# A minibinder on the helices of Nodulation protein L

The target is Nodulation protein L from Gammaproteobacteria, possibly just one domain of it. The site is a pair of helices and their connecting loop, and the binder is a helical protein of 63 residues.

Target sequence: MCMSELEKMLNGIVYNCQCKALEKLREEASVLLRHFNNEPNSDLRHEILVNLGIKVPLDSCIIPPLDMSYGSHLSIGNQSYINSGALILDNGYVNIGSHVMIGPRVQIYTASHALDADRRIAGDEVAKPVTINDKAWIGGGAIILPGVTIGEGAVIGAGSVVTKDVASYDRVAGNPARSIIK

Starting binder: SPDTEEARRRLDELKELAGATGDLEAIRDKAFEALYAIGRVADDEIRSDLLRQTFATMREAAQ

All structures and binding changes here are computed, not measured. Each mutant carries one binder mutation and is compared with the working design, the best so far.

## Across the binder's helices

The first mutant has aspartate in place of Arg59, which forms a salt bridge from helix 3 to target Glu47. The predicted loss is large, and no reliable pose emerges. Swapping a long, positive side chain for a short, negative one probably sits badly beside the glutamate.

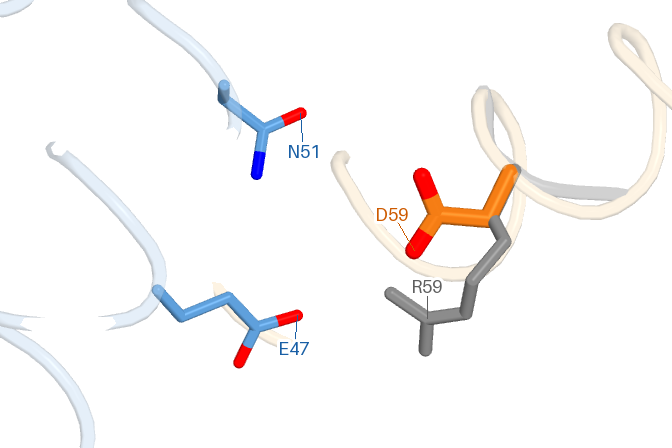
Aspartate in place of Arg59, overlaid on the earlier pose near target Glu47 and Asn51, with the old side chain gray, the new one orange and target residues blue. Each close-up shows one of several predicted models, with close polar atoms joined by dashes; a bond that most other predictions lack is treated as absent in the text.

On helix 2, tyrosine goes in place of Phe32, whose ring lies against target Glu28, Val31 and Leu32. The modelled interaction gets stronger, and this becomes the working design. The partners are unchanged, so the contacts don't explain the gain, though a hydroxyl may suit this partly polar patch.

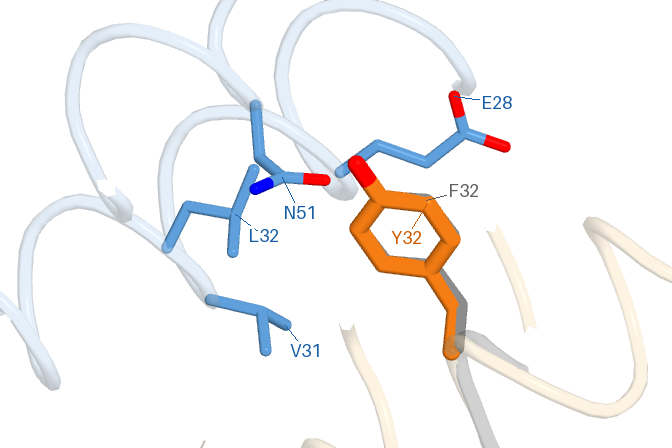
Tyrosine in place of Phe32, with target Glu28, Val31, Leu32 and Asn51.

Next comes glutamate in place of Asp44, a helix 3 residue resting on Pro40 in the target's loop. Predicted affinity is lower. Glutamate touches the same proline, leaving the cause unclear.

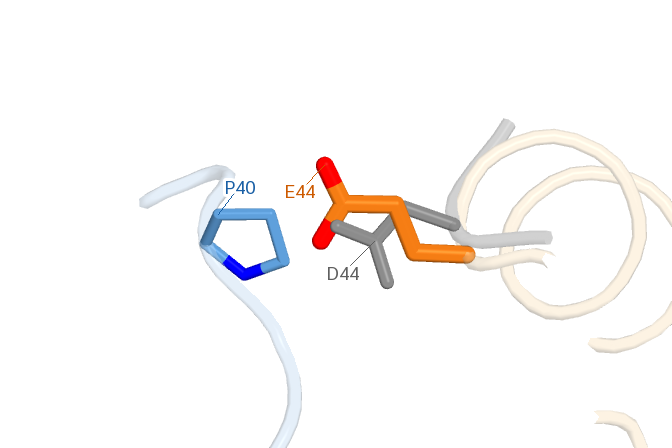
Glutamate in place of Asp44, beside target Pro40.

Helix 1 receives aspartate in place of Thr4, which has no consistent contact with the target. The modelled interaction is essentially unchanged, and Thr4 stays. Aspartate is no more involved, which probably explains the indifference.

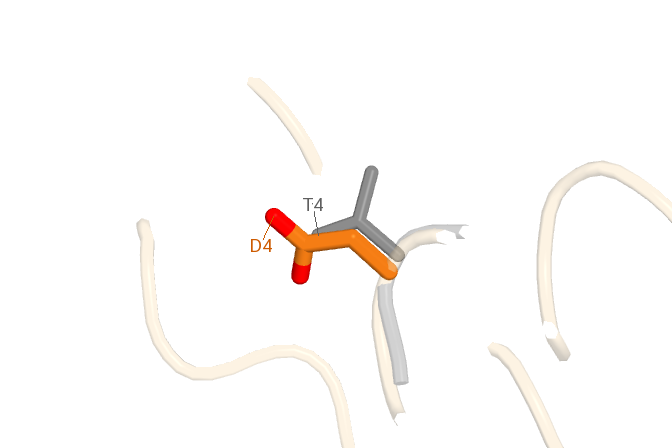
Aspartate in place of Thr4, with no target residue close enough to draw.

Another mutant tries methionine in place of Leu51, which nestles against target His35, Leu44 and Ile48 from helix 3. The modelled interface deteriorates sharply. Methionine reaches the same residues, so the contacts offer no explanation, but leucine's branched shape may fit better than a flexible, straight chain.

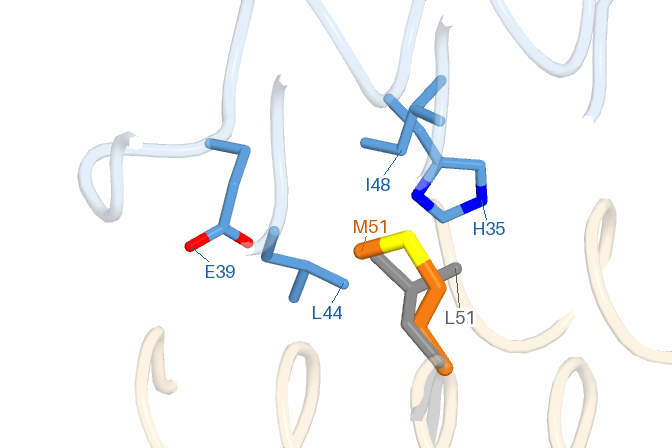
Methionine in place of Leu51, among target His35, Glu39, Leu44 and Ile48.

## Polar contacts on helices 2 and 3

Threonine in place of Asp29 alters a helix 2 residue that pairs with target Lys24 but also sits near the like charge of target Glu28. Predicted affinity holds about level, so Asp29 remains. Threonine only grazes the lysine, and losing an attraction and a repulsion together may cancel out.

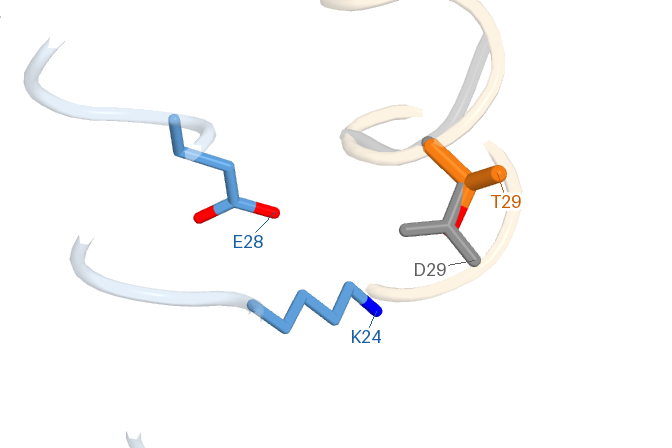
Threonine in place of Asp29, near target Lys24 and Glu28.

With alanine in place of Arg59, the salt bridge partner of target Glu47 changes again. The modelled interaction gets much weaker, and the pose is uncertain. Alanine is neutral, so repulsion cannot be the whole story here: arginine's positive charge or length seems to matter.

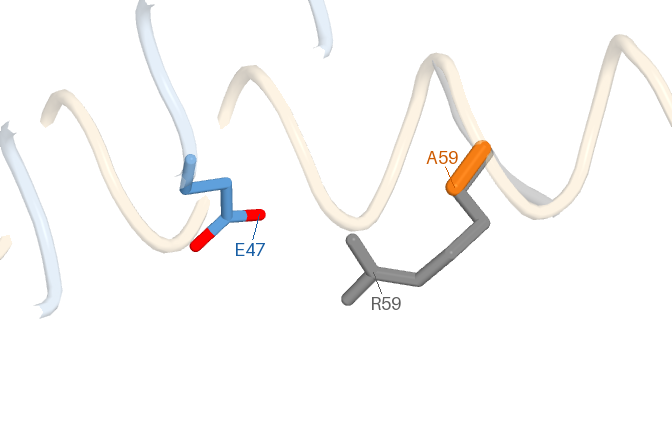
Alanine in place of Arg59, overlaid on the earlier pose near target Glu47.

Leucine in place of Ser48 changes a helix 3 residue that hydrogen bonds to target Glu39. A large predicted loss follows. Leucine leans on target Leu44 instead, and binder Arg47 loses its hydrogen bond to the backbone of target Asn38. The added bulk may push the binder off the loop.

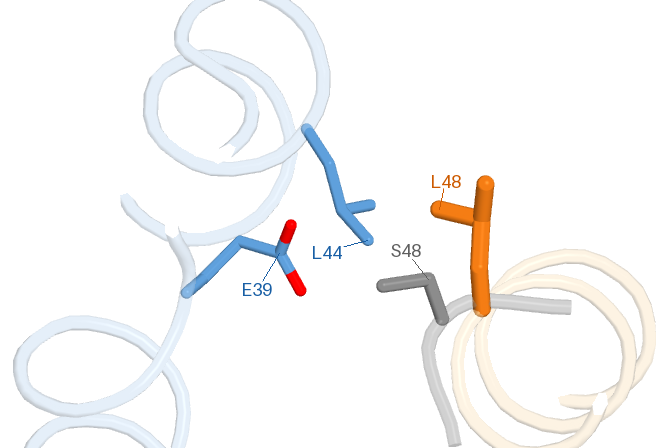
Leucine in place of Ser48, with target Glu39 and Leu44.

Asparagine in place of Ser48 offers target Glu39 an amide instead of its hydroxyl partner. Predicted affinity is far lower, with no dependable pose. A polar and a nonpolar replacement both fare badly, suggesting that serine's small size or exact hydrogen bond geometry counts.

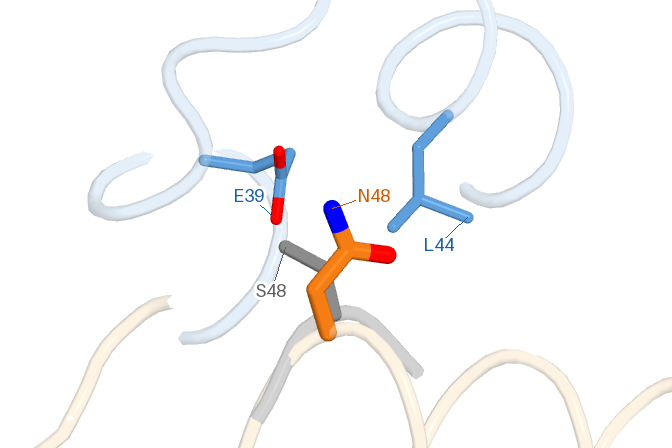
Asparagine in place of Ser48, with target Glu39 and Leu44.

## The aromatic positions

Alanine in place of Tyr32 removes the ring covering target Glu28, Val31 and Leu32. The modelled interaction gets weaker. Alanine just brushes the glutamate, and although binder Leu35 now reaches target Leu32, that apparently cannot replace a broad aromatic surface.

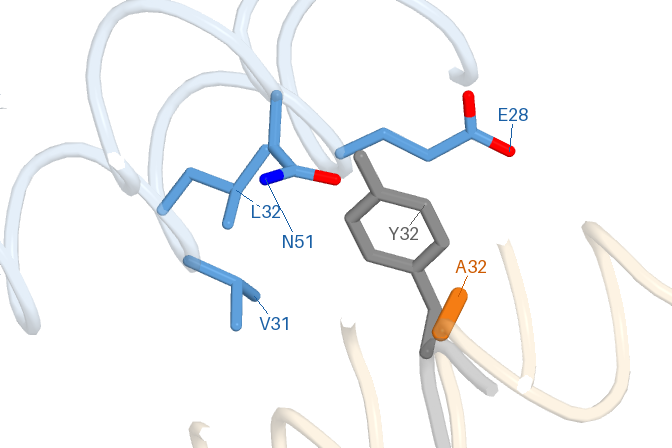
Alanine in place of Tyr32, with target Glu28, Val31, Leu32 and Asn51.

On helix 3, tyrosine goes in place of Phe55, which is surrounded by target Leu32, Leu44, Glu47, Ile48 and Asn51. The result is a steep predicted loss. The neighbors stay the same and don't reveal why. Plausibly, the hydroxyl is crowded or gives up water without finding a partner in this largely hydrophobic pocket.

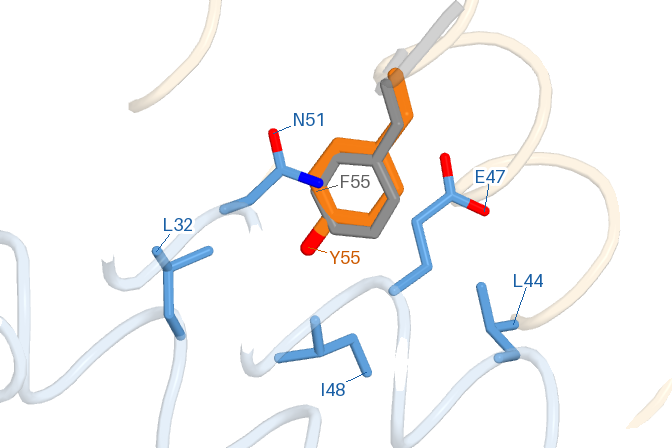
Tyrosine in place of Phe55, among target Leu32, Leu44, Glu47, Ile48 and Asn51.

## Around target His35 and the rim

Glutamate in place of Gly39 adds a side chain where helix 2 only skims target His35. The modelled interface improves, and the mutation joins Tyr32 in the working design. The glutamate forms a salt bridge with target Arg34 and lies against the histidine, while binder Tyr36 gains contact with target Val31. Complementary charge and extra packing probably both help.

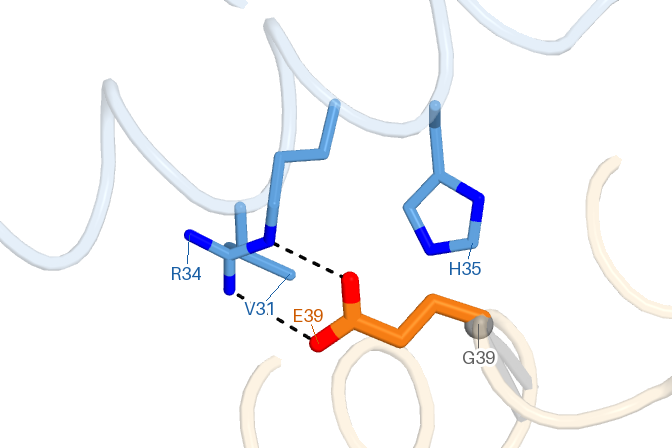
Glutamate in place of Gly39, with target Val31, Arg34 and His35.

Isoleucine in place of Asp44 revisits the contact with target Pro40. There is no real predicted change, and Asp44 is kept. Isoleucine also rests on the proline, while binder Leu35 loses its packing against target His35. The negative charge seems dispensable, so glutamate's earlier loss may reflect where its longer chain puts that charge.

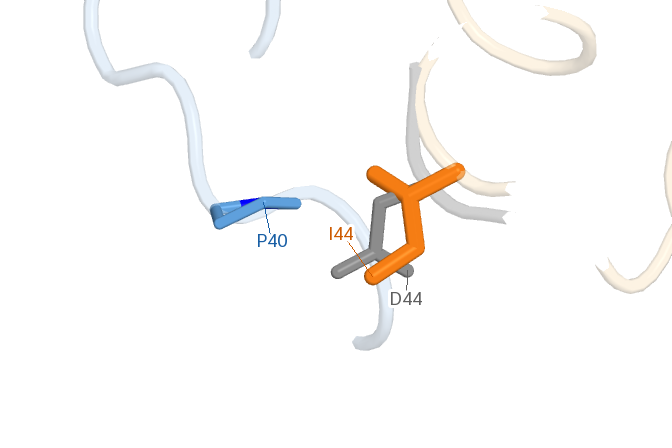
Isoleucine in place of Asp44, beside target Pro40.

Then comes methionine in place of Leu35, a helix 2 residue that touches target His35 and hydrogen bonds to it through the backbone. Predicted affinity is about the same, so leucine stays. Methionine keeps the hydrogen bond but packs against target Leu32, and binder Leu51 picks up target Ile48. One hydrophobic arrangement appears to substitute for another.

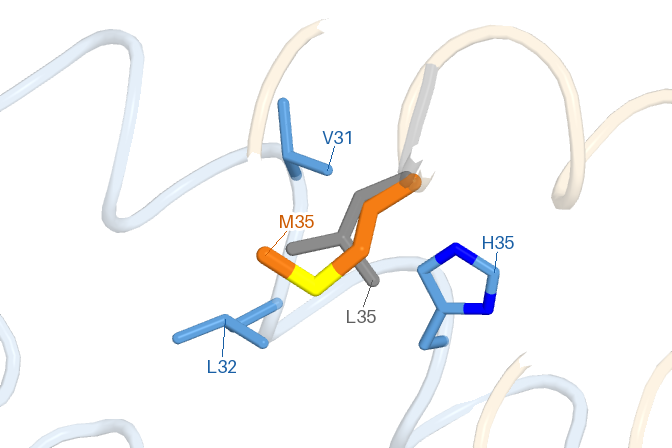
Methionine in place of Leu35, with target Val31, Leu32 and His35.

One position along, arginine goes in place of Tyr36, which rests on target Val31. This brings a predicted gain, and Arg36 enters the working design. It keeps the valine contact and adds a salt bridge to target Glu27. Arginine likely suits the spot because its hydrocarbon stem can pack while its charged tip reaches farther.

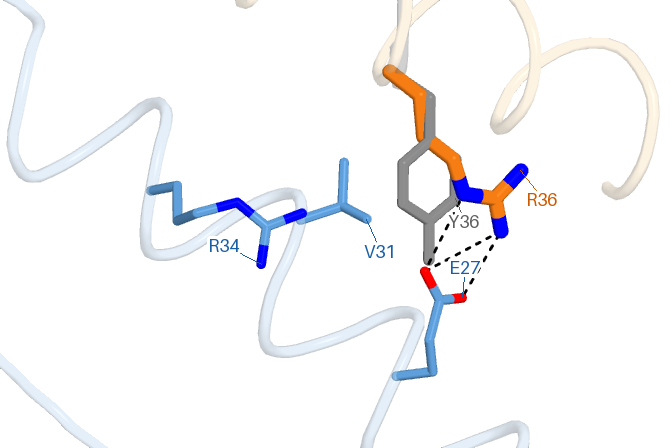
Arginine in place of Tyr36, with target Glu27, Val31 and Arg34.

Lysine in place of Arg59 changes the group that pairs with target Glu47 while preserving its charge. The modelled interaction is comparable, and arginine is retained. Lysine makes no lasting target contact, and binder Glu39 slips off target His35. Given the aspartate and alanine results, a long, positive side chain may matter more than a fixed salt bridge.

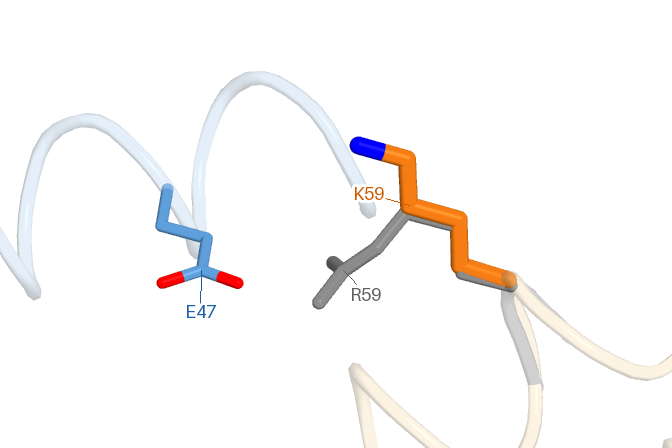
Lysine in place of Arg59, near target Glu47.

Asparagine in place of Leu35 puts a polar group where leucine packs against target His35 and makes its backbone hydrogen bond. The modelled interface deteriorates severely. The hydrogen bond survives, but the packing goes. Binder Tyr32 shifts from target Leu32 toward target Glu27, binder Arg36 loses its salt bridge, and binder Glu39 leaves the histidine, though binder Leu51 gains target Ile48. Since methionine is tolerated, hydrophobic bulk here probably seats helix 2.

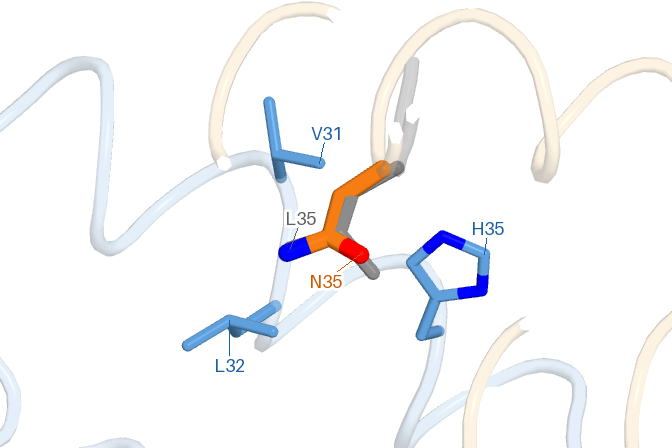
Asparagine in place of Leu35, with target Val31, Leu32 and His35.

## What the predictions favor

The best design combines tyrosine in place of Phe32, arginine in place of Tyr36 and glutamate in place of Gly39. Its predicted affinity is far higher than the starting binder's, and its interface is modelled with confidence.

Final binder: SPDTEEARRRLDELKELAGATGDLEAIRDKAYEALRAIERVADDEIRSDLLRQTFATMREAAQ

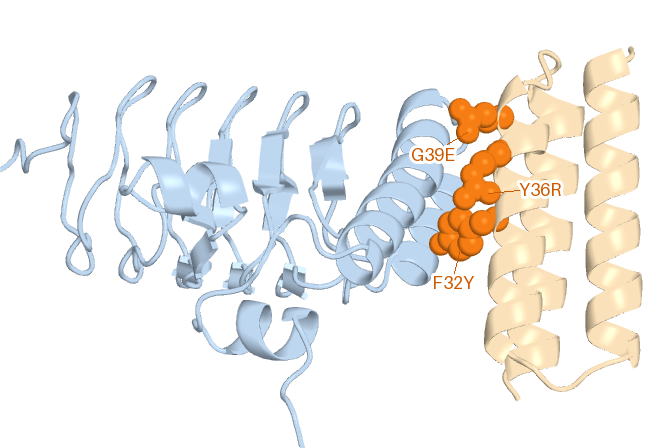
The final complex, with the target pale blue, the binder pale orange and side chains that differ from the start as orange spheres.

Against this target, the predictions favor a closely fitted hydrophobic center. Binder Phe55 and Leu51 cover the patch around target Leu44 and Ile48, and even the conservative changes tried there are costly. Binder position 32 prefers an aromatic ring, with tyrosine ahead of phenylalanine, and position 35 takes leucine or methionine.

Around that center, they favor complementary polar groups: binder Arg36 for target Glu27, binder Glu39 for target Arg34, binder Ser48 for target Glu39, and arginine or lysine at binder position 59, near target Glu47. Binder positions 4 and 29 tolerate the changes tried, and position 44 accepts isoleucine but fares worse with glutamate.

On the binder, the predictions argue most strongly against a hydroxyl on Phe55, methionine at 51, bulkier residues at 48, a small polar side chain at 35, and a short neutral or acidic one at 59.